The target was the thiamine biosynthesis protein ThiS from Marinomonas piezotolerans: MIRKLLQDHYSKPFSKEHAMQLSVNDELIQSEHNLLGDLIETVVPREQRVAVAVNQQIVPRSQWSKHVLKDNDRIDIFESIAGG

The starting binder was a nanobody: QVQLVESGGGLVQAGGSLRLSCAASGFTSDDLILAWYRQAPGKEREWVAAINSAGSSTRYADSVKGRFTISRDNAKNTVYLQMNSLKPEDTAVYYCNVIDFPTDEHYIQYWGQGTQVTVSA

The predicted pose of the binder on its target:
Amino acid sequence: MIRKLLQDHYSKPFSKEHAMQLSVNDELIQSEHNLLGDLIETVVPREQRVAVAVNQQIVPRSQWSKHVLKDNDRIDIFESIAGG
Amino acid sequence: QVQLVESGGGLVQAGGSLRLSCAASGFTSDDLILAWYRQAPGKEREWVAAINSAGSSTRYADSVKGRFTISRDNAKNTVYLQMNSLKPEDTAVYYCNVIDFPTDEHYIQYWGQGTQVTVSA
């Protein structure tokens, strides 16, 4: 799911005025979002529960709207899928 | 109360194998993310592998892909890390980590005490 959204959203040419390079689940993307919360909203389905690490450190959901991304940040998104 | 108990660490020669276990108990949710992290001397703790509660999604750090396998046994409520082709740079304290989602907007992390893995050249 997240991999497909990354491919669909970030496969097109991108304006470079304010873009930064990020690694999201091992895929390099060019992103104009500078806040973690905005990036997550773009690439994660609204109903999907996830945990997120930036540079291998978990960022709590309460901090996503405040977390400022830096060029070359590594972002790992861990999906929680209910078993039922 | 939540408990995480790691086992299986030790000393092994390069190229060898170890299997780590983490017995998890006391969780009230079935909606968990289970992971292994490691911390080498002088470095920050980093995730290594993760698996969701259904076992349908696994992720690995690039440094361990193809060598490590995360799995779980729901009947025993245990998560495993099979580590093959070990290298000296895999030397670290390995931590079991569980993320529990009691609500849609809130989650809680739990950590084990860690188990030492030492890979000799």
């Amino acid at each position: 799911m997240i991999r497909k959204l990354l491919q669909d959203h970030y496969s097109k040419p991108f304006s470079k005025e304010h873009a930064m390079q990020l690694s999201v689940n091992d895929e390099l993307i060019q992103s104009e979002h500078n806040l973690l919360g905005d990036l997550i909203e773009t690439v994660v389905p609204r109903e999907q529960r996830v945990a997120v690490a930036v540079n291998q450190q978990i960022v709590p959901r309460s901090q996503w709207s405040k977390h400022v991304l830096k060029d070359n940040d590594r972002i790992d998104i861990f999906e929680s899928i209910a078993g039922g | 109360q939540v408990q995480l108990v790691e086992s299986g660490g030790g000393l092994v020669q390069a190229g060898g194998s170890l299997r780590l276990s983490c017995a998890a108990s006391g969780f009230t949710s079935d909606d968990l993310i289970l992971a292994w992290y490691r911390q080498a001397p002088g470095k920050e703790r980093e995730w290594v592998a993760a698996i969701n509660s259904a076992g349908s999604s696994t992720r690995y750090a690039d440094s361990v892909k193809g060598r490590f396998t995360i799995s779980r046994d729901n009947a025993k409520n245990t998560v495993y890390l099979q580590m093959n082709s070990l290298k000296p740079e895999d030397t670290a304290v390995y931590y079991c980590n569980v993320i529990d989602f009691p609500t849609d907007e809130h989650y809680i992390q739990y950590w084990g005490q860690g188990t030492q893995v030492t890979v000799s050249a």

The site examined here comprised the target's strand residues Val50, Ala51, Ala53 and Asp76 to Glu79, the helical Arg61, and loops bearing Asp26, Glu47, Arg49, Gln56 and Ser80. All structures were computed, and every statement about binding rests on a prediction rather than a measurement. Each step was compared with the parent sequence, the best design up to that point. Residues are numbered sequentially along each chain, not by an antibody scheme.

## Step 1: T103R and Y107E

With T103R and Y107E in CDR3, predicted binding was improved, and both were kept. The starting nanobody had no reliable placement, whereas Glu107 now hydrogen-bonded to the backbone of target Arg61. Arg103 found no lasting partner, although the two contributions were not separated.

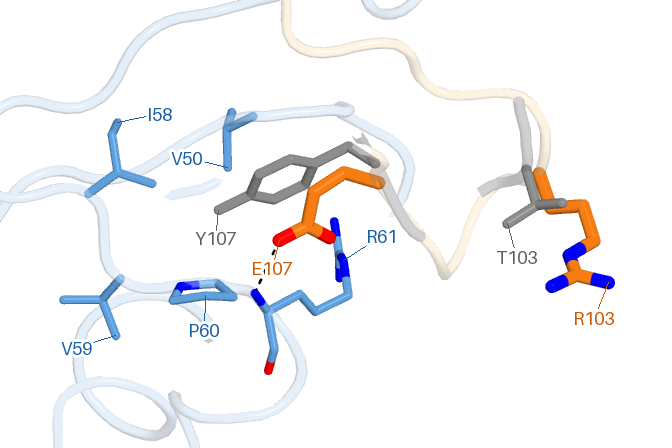
Y107E and T103R with target Ile58, Pro60 and Arg61, showing old side chains in gray, new ones in orange and target residues in blue. The close-ups each come from a single predicted structure, whose polar contacts are dashed; the text counts only contacts that most of the models share.

## Step 2: N52I and R59V

The CDR2 changes N52I and R59V made binding far less likely, by the model, and no dependable pose remained. Binder Asn52 had only grazed the target, but Arg59 had formed salt bridges with target Asp26 and Asp76 and packed against Asn25 and Phe78. Valine, short and uncharged, probably could not replace it.

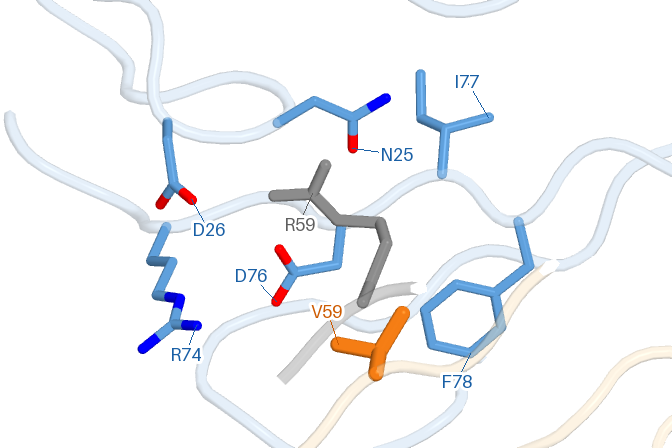
R59V with target Asp26, Asp76 and Phe78.

## Step 3: D31Y and I33K

Combining D31Y and I33K in CDR1 sharply reduced predicted binding and left the placement uncertain. Asp31 had paired with target Arg49, while Ile33 had rested on target Ala51, Phe78, Glu79 and Ser80. Burying a lysine charge on this partly nonpolar patch was a plausible cost.

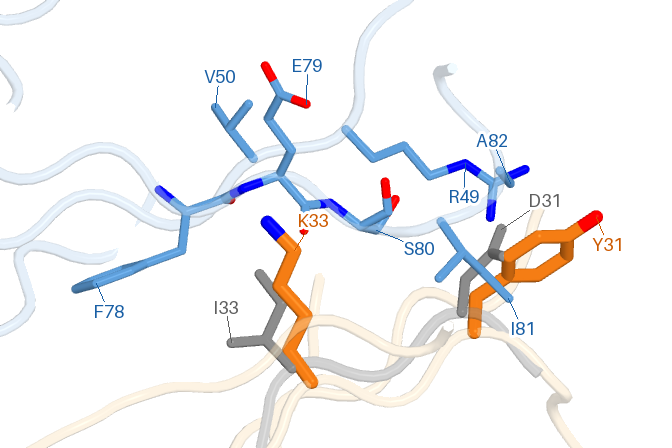
I33K and D31Y laid onto the parent's pose, with target Arg49, Phe78 and Ser80.

## Step 4: D31N, F101M and D104Y

Predicted binding was essentially unchanged by D31N in CDR1 with F101M and D104Y in CDR3, so the parent stayed. Both aspartates gave up salt bridges to target Arg49. Asn31 hydrogen-bonded to target Ser80 instead, Met101 packed on target Val50, Ala51 and Ser80, and Tyr104 had no stable contact. The salt bridges appeared replaceable.

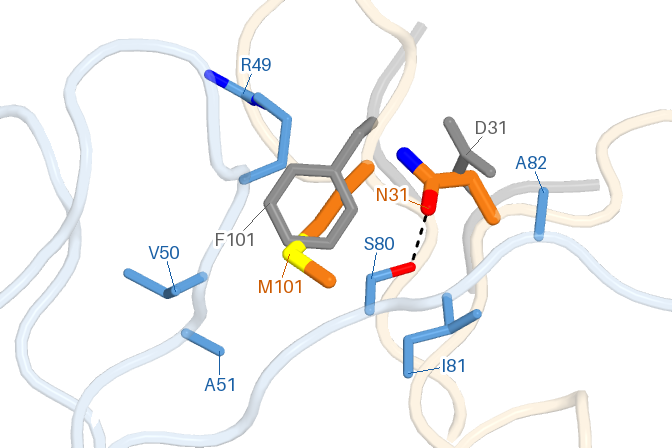
F101M and D31N with target Arg49, Val50, Ala51 and Ser80.

## Step 5: A54S

The CDR2 change A54S ranked level with the parent and was not kept. Alanine and serine alike only brushed target Ile81, suggesting that the added hydroxyl had little to engage.

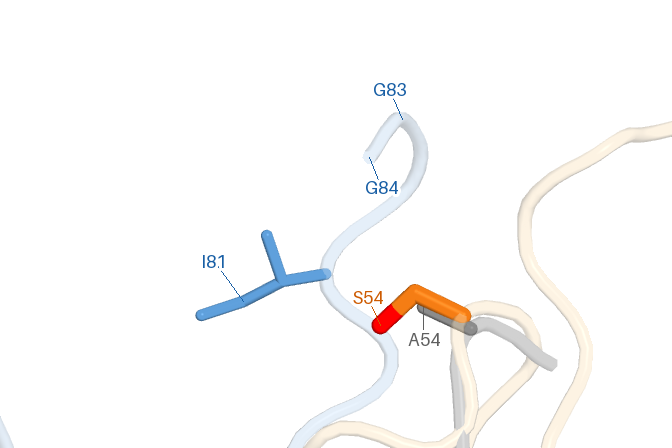
A54S with target Ile81.

## Step 6: A50G and E107R

A50G in CDR2 with E107R in CDR3 was predicted to weaken binding greatly, and the model could no longer place the nanobody reliably. Glycine removed the methyl group that had met target Phe78. Arginine replaced the glutamate bonded to the backbone of target Arg61 and may have been repelled by that residue's charge.

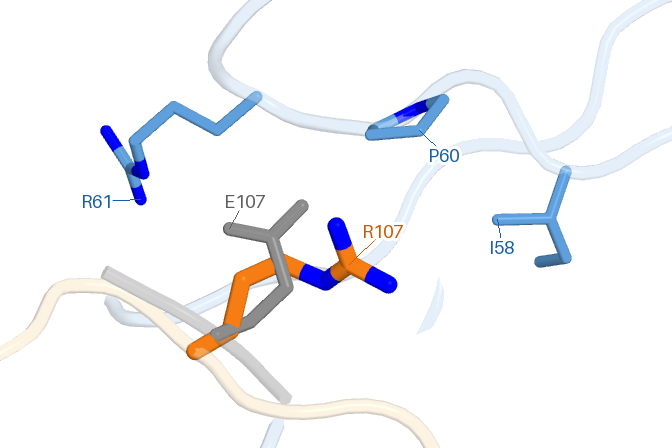
E107R laid onto the parent's pose, with target Ile58, Pro60 and Arg61.

## Step 7: F101L and E107L

F101L and E107L in CDR3 left predicted binding about the same, and neither was retained. Leu101 exchanged contact with target Arg49 for Ala51, keeping Val50 and Ser80. Leu107 lost the hydrogen bond to target Arg61 but lay against Ile58 and Pro60, so nonpolar packing may have compensated.

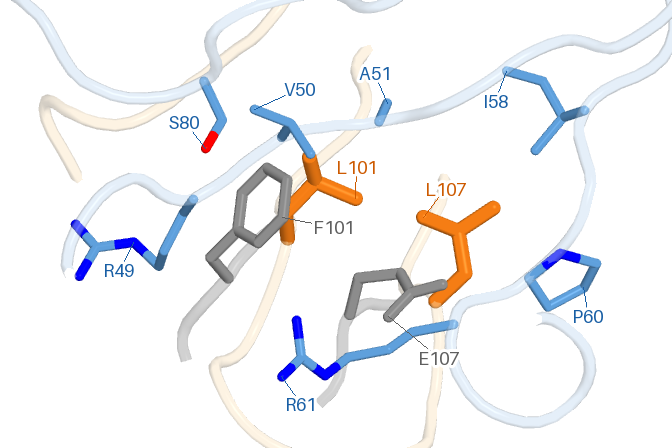
F101L and E107L with target Val50, Ala51, Ile58 and Pro60.

## Step 8: S53R, R59Y and F101H

The variant with S53R and R59Y in CDR2 and F101H in CDR3 ranked lower and lacked a trustworthy pose. Tyrosine could not reproduce Arg59's salt bridges to target Asp26 and Asp76. However, a bulky arginine near target Ile81 or a polar histidine near target Val50 could also have contributed.

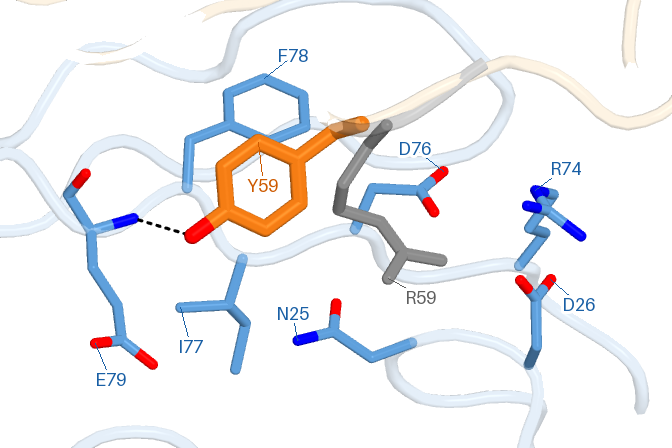
R59Y with target Asp26, Asp76 and Phe78.

## Step 9: D30E

D30E in CDR1 made no appreciable difference to predicted binding and was dropped. Neither acid held a steady contact, although the neighboring Asp31 gained packing against target Ile81.

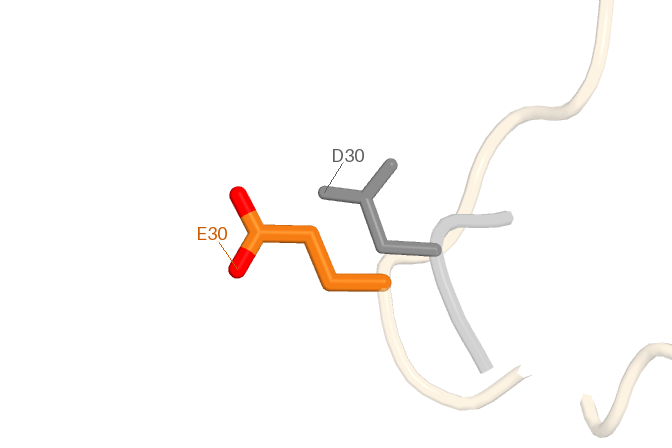
D30E, with no target residue near enough to be drawn.

## Step 10: S53R and F101Y

With S53R in CDR2 and F101Y in CDR3, binding was much less likely, by the model, and no placement was convincing. Ser53 had scarcely reached target Ile81, while Phe101 had packed against target Arg49, Val50 and Ser80. As in step 8, arginine at 53 accompanied a more polar ring at 101, so either could have been responsible.

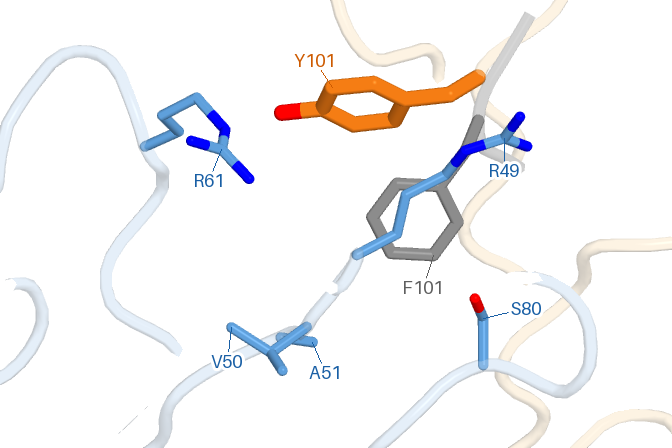
F101Y laid onto the parent's pose, with target Arg49, Val50 and Ser80.

## Step 11: D31K and D104G

D31K in CDR1 and D104G in CDR3 together ranked alongside the parent, which was retained. Both salt bridges to target Arg49 again disappeared, with Gly104 keeping only a glancing contact. Lys31 packed on target Ala82 and made a backbone hydrogen bond to Ser80. Even charge reversal at 31 thus seemed tolerable.

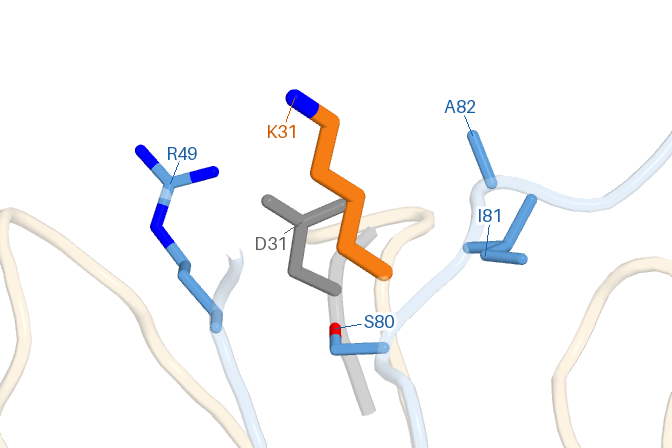
D31K with target Arg49, Ser80 and Ala82.

## Step 12: D104T and E105Y

The CDR3 pair D104T and E105Y was predicted to strengthen binding and was carried forward. Thr104 replaced the salt bridge to target Arg49 with a hydrogen bond and also packed on Glu47. Position 105 traded a backbone hydrogen bond to target Arg61 for tyrosine packing against it. Aromatic rings lie well along arginine, which may have helped.

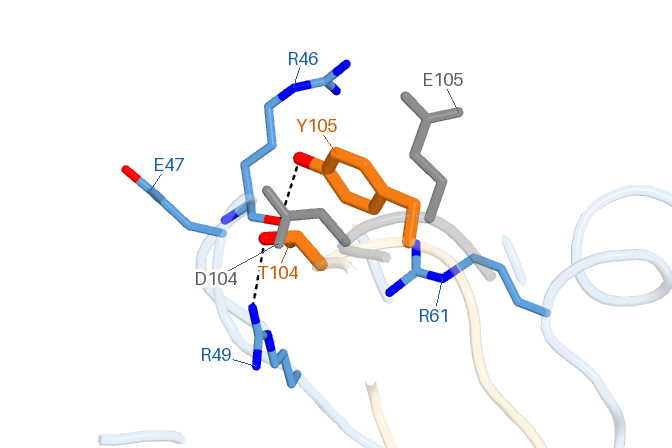
E105Y and D104T with target Glu47, Arg49 and Arg61.

## Step 13: A50F

A50F in CDR2 greatly improved predicted binding and entered the parent sequence. Alanine had reached only target Phe78, whereas phenylalanine covered Ala51 as well, and binder Ile99 also came to rest on Ala51. Fuller burial of this hydrophobic patch apparently outweighed the loss of hydrogen bonds from binder Phe101 and Thr104 to target Arg49, and of Phe101's packing on target Ser80.

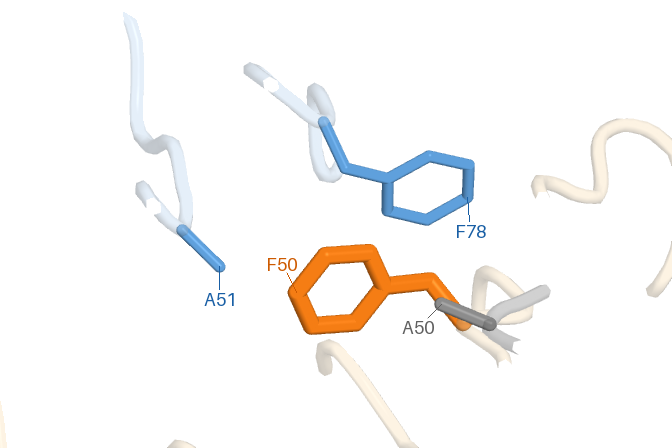
A50F with target Ala51 and Phe78.

## Step 14: I33N and S56T

I33N in CDR1 with S56T in CDR2 reduced predicted binding. Ile33 had covered target Val50, Ala51, Phe78 and Ser80, but asparagine only skimmed Ser80, while Thr56 just reached target Ala82. The pose shifted, and binder Phe50 lost target Ala51. Together with step 3, this suggested that position 33 needed a nonpolar side chain.

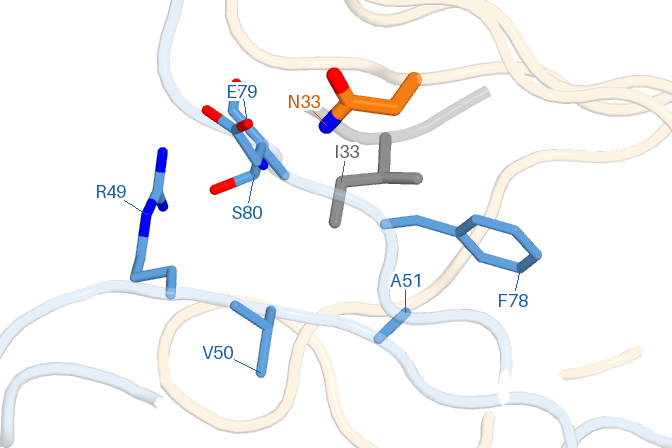
I33N with target Val50, Ala51, Phe78 and Ser80.

## Step 15: F50Y and Y105W

The variant carrying F50Y in CDR2 and Y105W in CDR3 ranked far lower. Tyr50 kept target Phe78 and hydrogen-bonded to the backbone of Glu79, but both it and binder Ile99 lost target Ala51. Tyr105 had by then been lying on target Glu47, whereas tryptophan met Arg46 and Arg61. The new hydrogen bond may have come at the expense of nonpolar packing, though the larger tryptophan was also a possible cause.

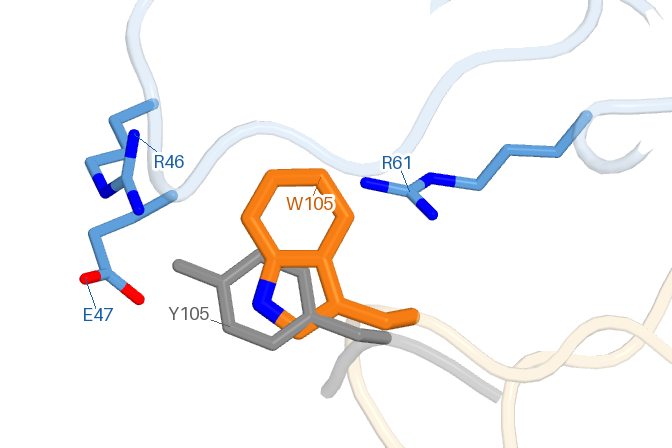
Y105W with target Arg46, Glu47 and Arg61.

## Step 16: F101E and Y105D

Predicted binding fell steeply with F101E and Y105D in CDR3. Glu101 hardly touched target Arg49, on which phenylalanine had packed, and Asp105 left target Glu47 for a salt bridge with Arg61. Binder Phe50 and Ile99 again lost target Ala51. New charge pairs seemed a poor substitute for this packing.

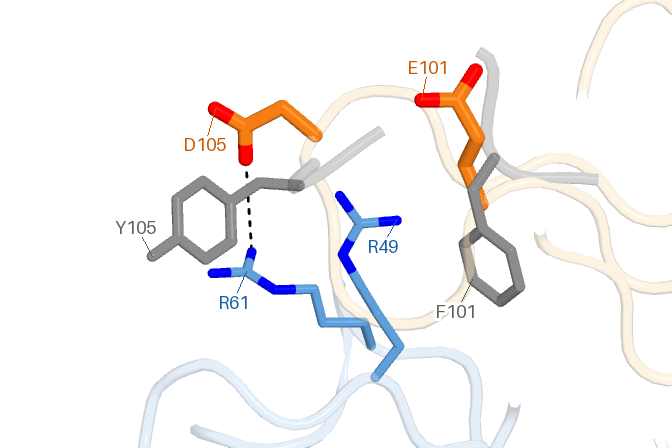
Y105D and F101E with target Arg49 and Arg61, the parent laid onto the new pose.

## Step 17: F50D and S57G

The CDR2 changes F50D and S57G were predicted to weaken binding severely, leaving no credible pose. Both original residues had packed on target Phe78, and Phe50 on Ala51 too. A carboxylate would be costly to bury on this hydrophobic surface, and glycine had no side chain to offer.

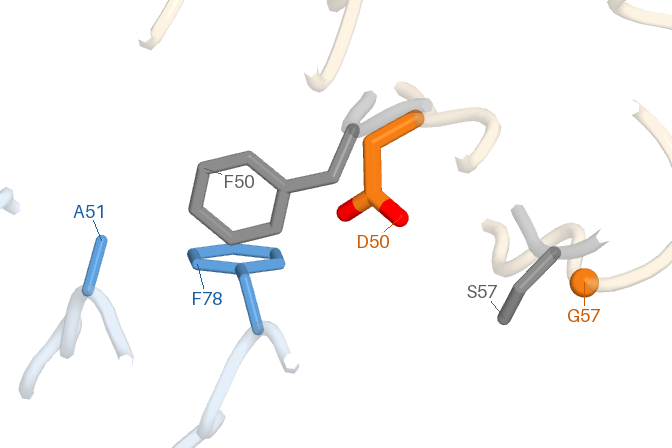
F50D and S57G with target Ala51 and Phe78.

## Step 18: S56D, T104P and I108T

With S56D in CDR2 and T104P and I108T in CDR3, the design ranked higher, and all were kept. Asp56 just reached target Ala82, Pro104 gave up threonine's packing on target Glu47, and position 108 remained without a stable partner. These contacts did not explain the gain.

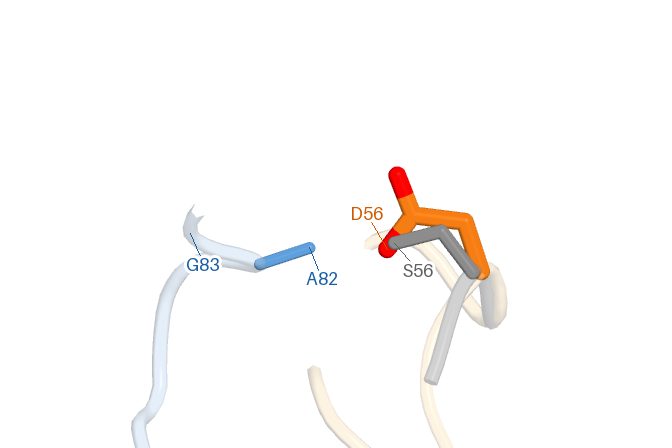
S56D with target Ala82 and Gly83.

## The resulting interface

The best design came from step 18 and differed from the start by A50F, S56D, T103R, D104P, E105Y, Y107E and I108T. It ranked far higher than the start, with a confidently modelled interface.

Its sequence was: QVQLVESGGGLVQAGGSLRLSCAASGFTSDDLILAWYRQAPGKEREWVAFINSAGDSTRYADSVKGRFTISRDNAKNTVYLQMNSLKPEDTAVYYCNVIDFPRPYHETQYWGQGTQVTVSA

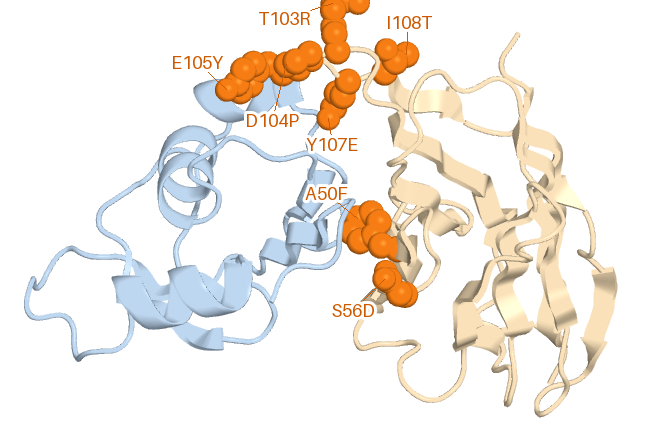
The final complex, with the target in pale blue, the binder in pale orange and side chains differing from the start as orange spheres.

Above all, the predictions favored nonpolar coverage of target Ala51 and Phe78 by binder Phe50 and Ile33, supported by Ile99. Only A50F was shown to help in isolation, so other preferences were inferred from combined changes. Beside this core, binder Arg59 paired with target Asp26 and Asp76. The binder's framework added salt bridges from Asp62 to target Arg74 and from Lys65 to target Asp26, while its Trp47 and Tyr37 met target Gln56 and Ile58, respectively.

In CDR3, the predictions favored a nonpolar residue at 101, tyrosine at 105 beside target Glu47 and Arg61, and glutamate or leucine at 107. Positions 31 and 104 accepted varied chemistry, their salt bridges to target Arg49 appearing dispensable. The changes to avoid, by the model, were those found in lower-ranking variants: polar or charged side chains at 33, 50 or 101, glycine at 50, arginine at 53 or 107, and loss of the positive charge at 59.